The target is a carrier domain-containing protein from Actinomycetes, and the sequence used here may be just one domain of it.

Target sequence: MSADLSTIDDAVRDNLSRVLSKPVDPADFDPDRDLAEGYGLTSMQKVMFLMSACDDTGVALETFTEPDVAAMKTLRDVTDALAGAVAG

Starting minibinder, 92 residues: SRTYIYIKVGGEHYSFVLKKKSKETLERKMRALSVIIAFFYFNEKGEFGKKIVGVTIKIIKKLSPNTRLFILNLILEDGEEREKSVEIEYIN

Predicted starting complex, target first:
């Protein structure tokens, strides 16, 4: 019930769609596309997106260091990081 | 069904619309949020010509029931420190 990869992926996609300036259907995100270069995600949008995605998946935002967050460049990076945190 | 978040940092203003979050969730997360915001914002601006490697909270001021001003200490890669602030307001 809680926090399998499919559930985490859905939460990440929904939250990413909500913070972007231009609408993108959550299903249409390319998981390997650079979020900043490919979707125009700003650092501020990224922080807010992660806060909300963490809340939705039960992960404490404090689990991630600032360098951890900087290294998350794609949707797959975020989903993998959240899945790893849930499993731990 | 919505939470509005307003952030002031570096003389700039940001606004976000999120799914509704409880006041308790927002209060719990604001400290971590302020630290991460300052880290990314000020590193991206490059104001100091050096990387920020740490951020700590010095003071938290309650400006209103829903608004906090975070006075932060930024730790640079050479050990020097700088003070900056992040203001976060939320409306449910």
């Amino acid at each position: 019930m809680s926090a399998d990869l499919s559930t985490i992926d859905d939460a990440v996609r929904d939250n990413l769609s909500r913070v972007l300036s231009k609408p993108v259907d959550p299903a249409d995100f390319d998981p390997d596309r650079d979020l900043a270069e490919g979707y125009g995600l700003t650092s501020m949008q990224k922080v807010m997106f992660l806060m909300s995605a963490c809340d939705d998946t039960g992960v404490a935002l404090e689990t991630f260091t600032e360098p951890d967050v900087a290294a998350m460049k794609t949707l797959r990076d975020v989903t993998d990081a959240l899945a790893g945190a849930v499993a731990g | 069904s919505r939470t509005y978040i307003y952030i002031k940092v570096g003389g700039e203003h940001y606004s976000f619309v999120l799914k509704k979050k409880s006041k308790e969730t927002l209060e719990r997360k604001m400290r971590a949020l302020s630290v991460i915001i300052a880290f990314f914002y000020f590193n991206e601006k490059g104001e100091f010509g050096k990387k920020i490697v740490g951020v700590t909270i010095k003071i938290i001021k309650k400006l209103s029931p829903n608004t906090r001003l975070f006075i932060l200490n930024l730790i640079l890669e050479d050990g020097e420190e700088r003070e900056k602030s992040v203001e976060i307001e939320y409306i449910n």

The site on the target is mostly helical. It combines hydrophobic residues, including Met44, Val47, Met48, Met51, Leu61 and Val69, with polar Ser43 and acidic Asp55, Glu62 and Glu66. All structures and outcomes here are computed predictions, and none is measured.

## Trial 1: Ile7

Problem: On the binder's first strand, Ile7 touches target Met44 and Met48. What does arginine in place of Ile7 do to binding?

Solution: It greatly weakens predicted binding, and Ile7 stays. The binder can no longer be placed reliably, perhaps because a long, charged side chain suits the methionines poorly.

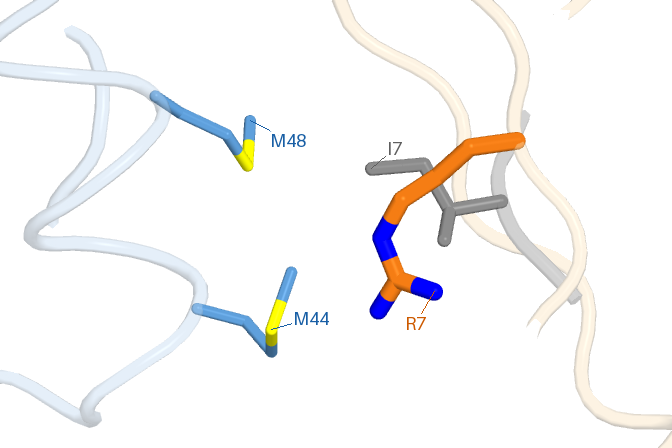
Arginine in place of Ile7 near target Met44 and Met48, with the old side chain gray, the new orange and target residues blue. Each close-up shows one of several predicted models, with close polar atoms joined by dashes; the description keeps to bonds found in a majority of the models.

## Trial 2: Glu44

Problem: On the binder's helix, Glu44 hydrogen-bonds to target Ser43. Could glutamine in place of Glu44 give a tighter hold?

Solution: No, the predicted hold stays similar, so Glu44 remains. Glutamine bonds to the serine's side chain and backbone, suggesting that this contact needs no charge.

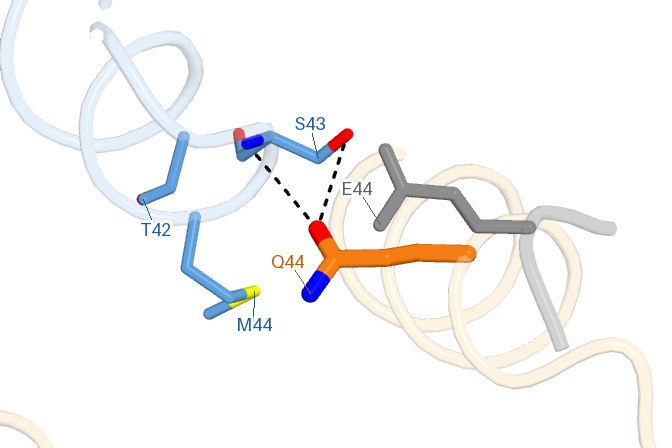
Glutamine in place of Glu44, with target Thr42, Ser43 and Met44.

## Trial 3: Leu76

Problem: Leu76, on the binder's fourth strand, makes no lasting target contact. Is aspartate in place of Leu76 a good or bad idea?

Solution: Neither, really. Predicted binding holds steady, and Leu76 stays. Aspartate also lies away from the target, which probably explains the tolerance.

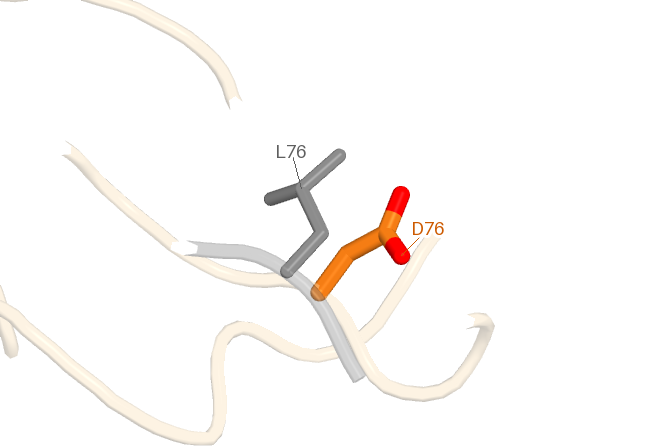
Aspartate in place of Leu76, with no target residue close enough to show.

## Trial 4: Lys29

Problem: Lys29, on the binder's helix, rests against target Met51 and Asp55. Isoleucine in place of Lys29: keep or toss?

Solution: Keep; predicted binding improves greatly, making this the best design so far. Isoleucine touches only Met51. The binder shifts, bringing its Phe16 against target Met51, Tyr14 against Met48 and Leu18 against Asp55, while its first strand loses some methionine contacts. A hydrophobic side chain probably suits Met51 better than lysine does, though the shift may contribute.

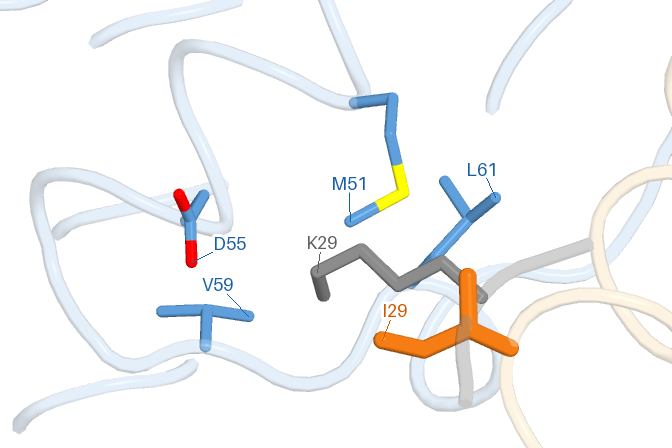
Isoleucine in place of Lys29, with target Met51, Asp55, Val59 and Leu61.

## Trial 5: Leu33

Problem: One helical turn along, binder Leu33 now touches target Met51 and Leu61. What does isoleucine in place of Leu33 do?

Solution: It weakens predicted binding relative to the best design so far and is dropped. Isoleucine keeps Met51 but loses Leu61. Its branch next to the backbone may fit this helical position poorly.

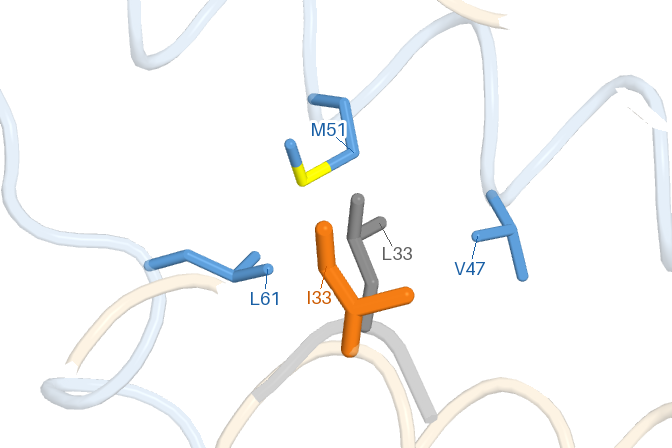
Isoleucine in place of Leu33, with target Val47, Met51 and Leu61.

## Trial 6: Phe39

Problem: Phe39, on the binder's helix, lies against target Glu66. Could methionine in place of Phe39 tighten the hold?

Solution: No, the modelled hold is similar, and Phe39 stays. Methionine also meets Glu66, so an aromatic ring seems unnecessary.

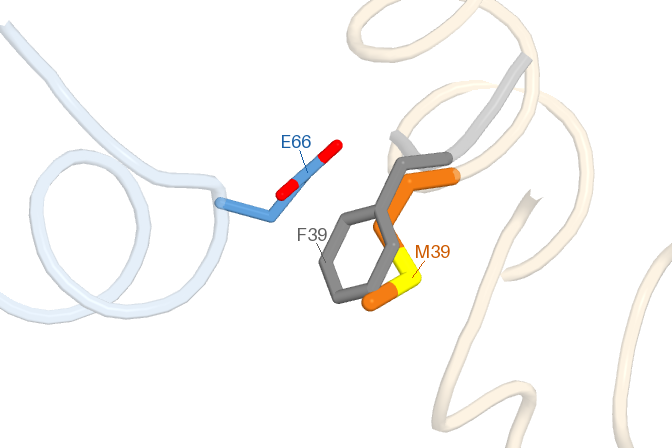
Methionine in place of Phe39, with target Glu66.

## Trial 7: Ser34

Problem: Ser34 sits on the binder's helix without consistently touching the target. Is alanine in place of Ser34 a good or bad idea?

Solution: Neither; computed binding barely moves, and Ser34 remains. Alanine generally favors helices, but it gains no target contact here.

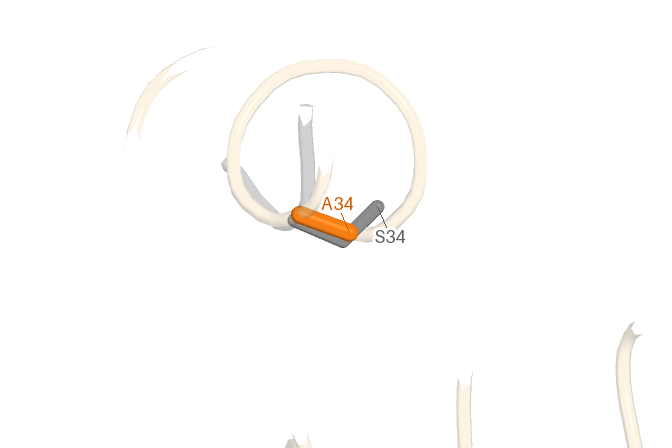
Alanine in place of Ser34, with no target residue near enough to draw.

## Trial 8: Phe39

Problem: The ring of binder Phe39 leans on target Glu66. Tryptophan in place of Phe39: keep or toss?

Solution: Either; predicted binding is about the same, so Phe39 stays. Tryptophan touches the same glutamate, and its extra bulk apparently adds little.

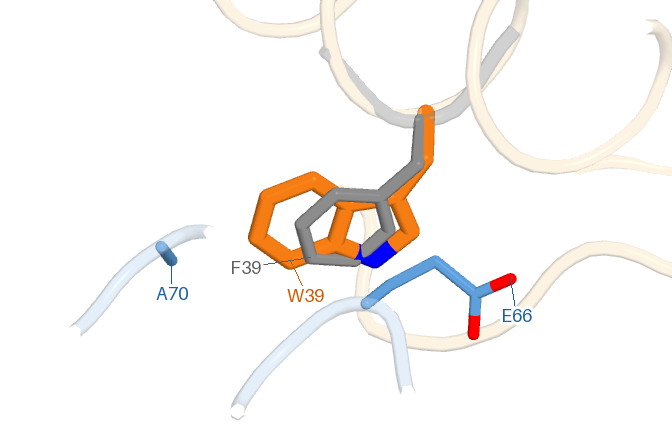
Tryptophan in place of Phe39, with target Glu66 and Ala70.

## Trial 9: Leu18

Problem: Leu18, on the binder's second strand, contacts target Met51 and Asp55. What does lysine in place of Leu18 do?

Solution: It sharply weakens predicted binding and is discarded. Lysine keeps both contacts and even forms a salt bridge with Asp55. The cost of partly burying a charge beside Met51 may outweigh that pairing.

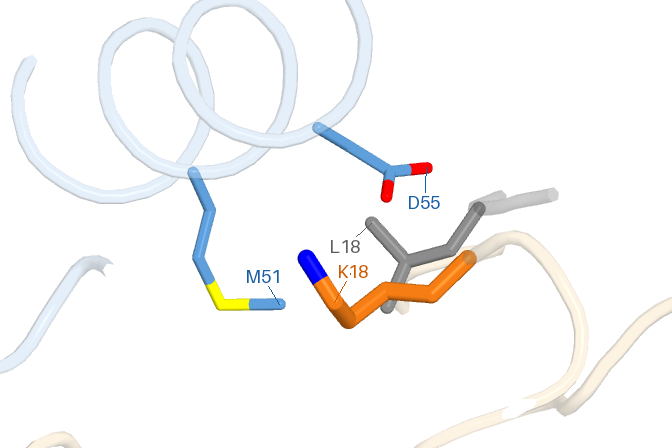
Lysine in place of Leu18, with target Met51 and Asp55.

## Trial 10: Leu33

Problem: Binder Leu33 meets target Met51 and Leu61. Could methionine in place of Leu33 give a tighter hold?

Solution: No, the predicted hold stays similar, and Leu33 remains. Like isoleucine, methionine keeps Met51 and loses Leu61, so that loss alone cannot explain trial 5. A flexible, unbranched chain probably fits this helix more easily than isoleucine.

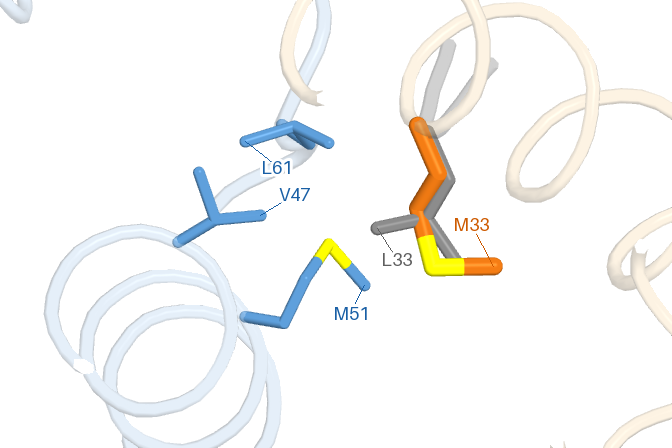
Methionine in place of Leu33, with target Val47, Met51 and Leu61.

## Trial 11: Tyr14

Problem: Tyr14, on the binder's second strand, lies against target Met44 and Met48. Is methionine in place of Tyr14 a good or bad idea?

Solution: A bad idea; predicted binding drops, so Tyr14 stays. Both contacts persist, but binder Glu44 loses its hydrogen bonds to target Ser43. The rigid ring may help seat this part of the interface.

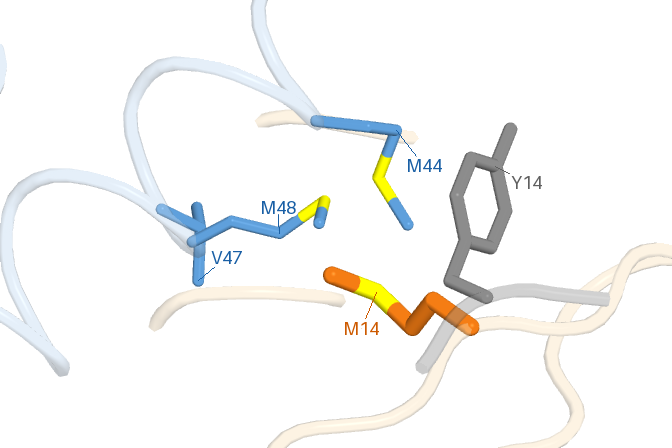
Methionine in place of Tyr14, with target Met44, Val47 and Met48.

## Trial 12: Phe39

Problem: Binder Phe39 reaches from the helix to target Glu66. Glycine in place of Phe39: keep or toss?

Solution: Toss; modelled binding worsens. Glycine only grazes Glu66. Since methionine and tryptophan are tolerated, the likely cause is lost side-chain bulk, a floppier helix, or both.

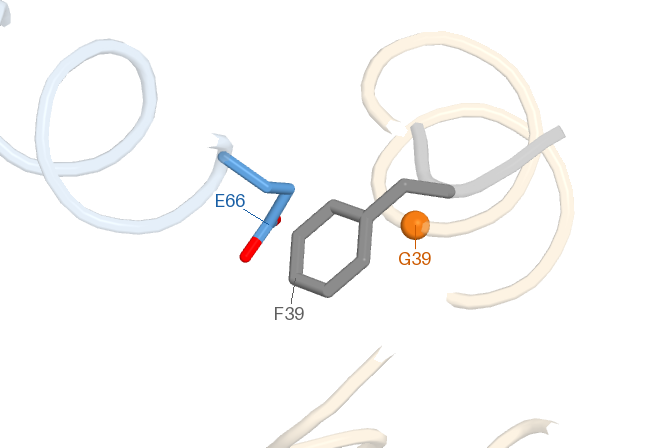
Glycine in place of Phe39, with target Glu66.

## Trial 13: Phe16

Problem: Phe16, on the binder's second strand, touches target Met48 and Met51. What does leucine in place of Phe16 do?

Solution: It strengthens predicted binding and joins Ile29 in the best design so far. Leucine keeps both contacts, while binder Ile7 reaches target Met48 and binder Ile36 reaches target Leu61. The smaller side chain may let the surfaces settle together.

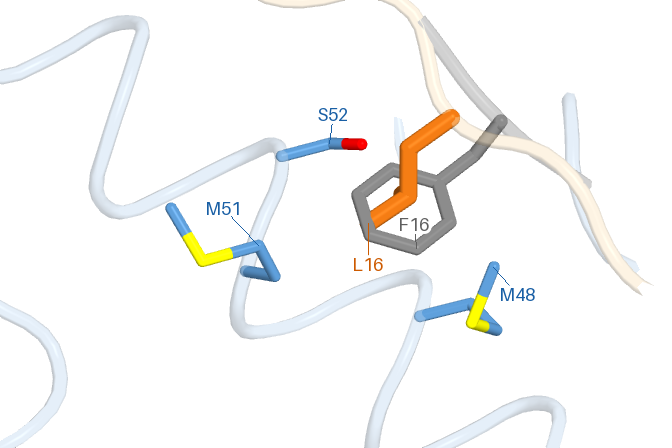
Leucine in place of Phe16, with target Met48, Met51 and Ser52.

## Trial 14: Phe40

Problem: Phe40, on the binder's helix, contacts target Ser43, Val47, Val69 and Ala70. Could leucine in place of Phe40 tighten the hold?

Solution: Yes, a tighter hold is predicted, and the replacement carries forward. Leucine keeps Val69, and its backbone hydrogen-bonds to Ser43. Binder Val9 now meets target Met44, and binder Val35 and Ile36 meet target Glu66, though some contacts with target Met48 disappear. Less bulk may allow the helix to sit more snugly.

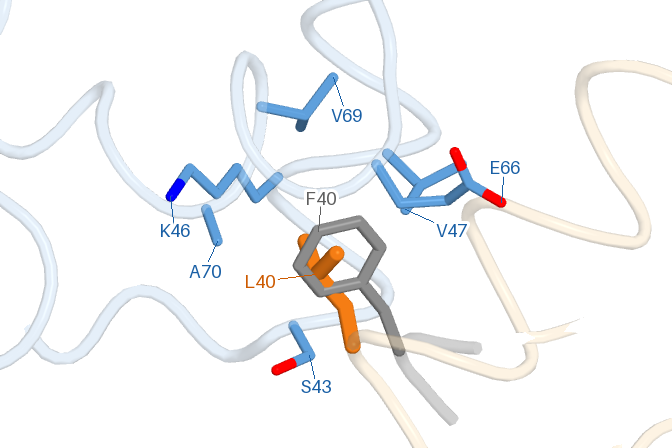
Leucine in place of Phe40, with target residues including Ser43, Val47, Val69 and Ala70.

## Trial 15: Val35

Problem: Val35, on the binder's helix, now touches target Glu66. Is asparagine in place of Val35 a good or bad idea?

Solution: Neither; predicted binding holds steady, and Val35 stays. Asparagine also touches Glu66, suggesting that this position accepts some polarity.

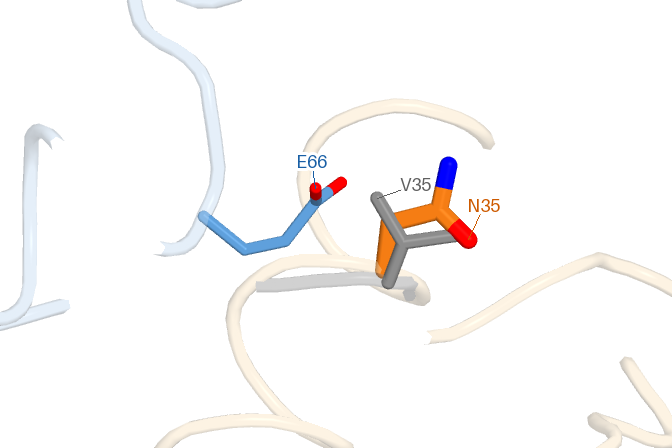
Asparagine in place of Val35, with target Glu66.

## Trial 16: Arg28

Problem: Arg28, on the binder's helix, forms a salt bridge with target Glu62. Lysine in place of Arg28: keep or toss?

Solution: Either; computed binding is essentially unchanged, and Arg28 remains. Lysine touches Glu62 without the salt bridge, which therefore seems dispensable.

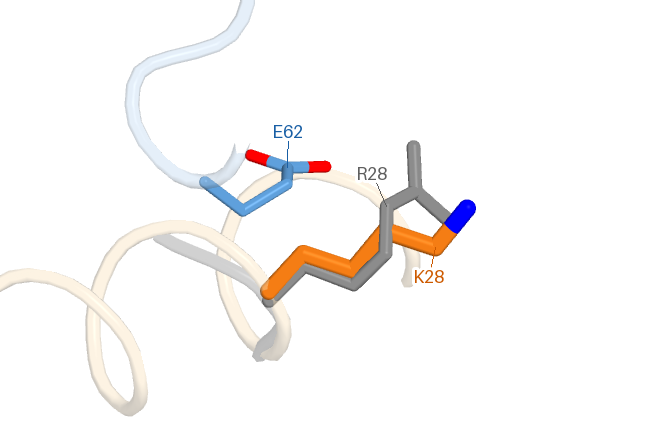
Lysine in place of Arg28, with target Glu62.

## Trial 17: Glu44

Problem: Binder Glu44 now touches target Thr42 and hydrogen-bonds to the side chain and backbone of target Ser43. What does glutamine in place of Glu44 do in this setting?

Solution: Nothing notable; predicted binding holds steady, and Glu44 stays. Glutamine loses Thr42 but keeps both hydrogen bonds, again suggesting that charge matters little here.

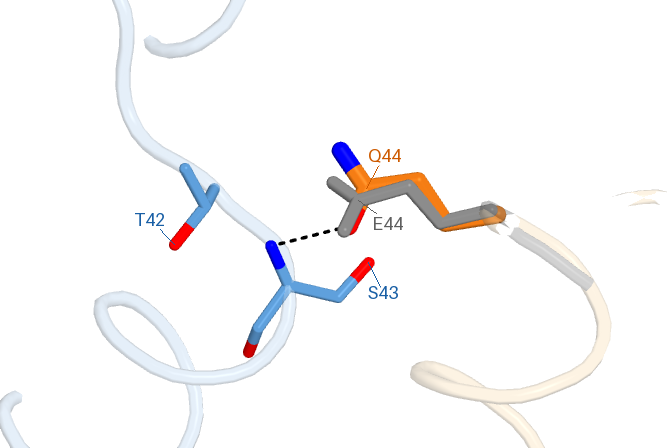
Glutamine in place of Glu44, with target Thr42 and Ser43.

## The resulting design

The best design overall carries isoleucine in place of Lys29, leucine in place of Phe16 and leucine in place of Phe40. Its interface is confidently modelled, and it is predicted to bind far better than the start.

Final sequence: SRTYIYIKVGGEHYSLVLKKKSKETLERIMRALSVIIAFLYFNEKGEFGKKIVGVTIKIIKKLSPNTRLFILNLILEDGEEREKSVEIEYIN

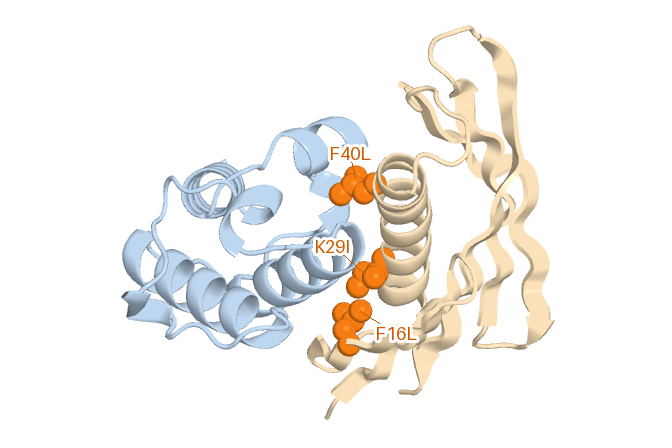
The whole final complex, with the target pale blue, the binder pale orange and the replaced side chains as orange spheres.

## What this target wants

The predictions favor hydrophobic side chains around target Met51, supplied by binder Leu16, Leu18, Ile29 and Leu33, with methionine also accepted at 33. They prefer tyrosine to methionine at binder position 14, against target Met44 and Met48, and leucine to phenylalanine at 16 and 40. Binder position 39 appears to need a sizeable side chain against target Glu66, while either glutamate or glutamine at 44 can hydrogen-bond to target Ser43.

In the binder, the predictions argue against arginine at 7, isoleucine at 33, glycine at 39 and lysine at 18 or 29. Beside target Met51, they favor a well-fitting hydrophobic side chain over a positive charge, even with an acidic partner within reach.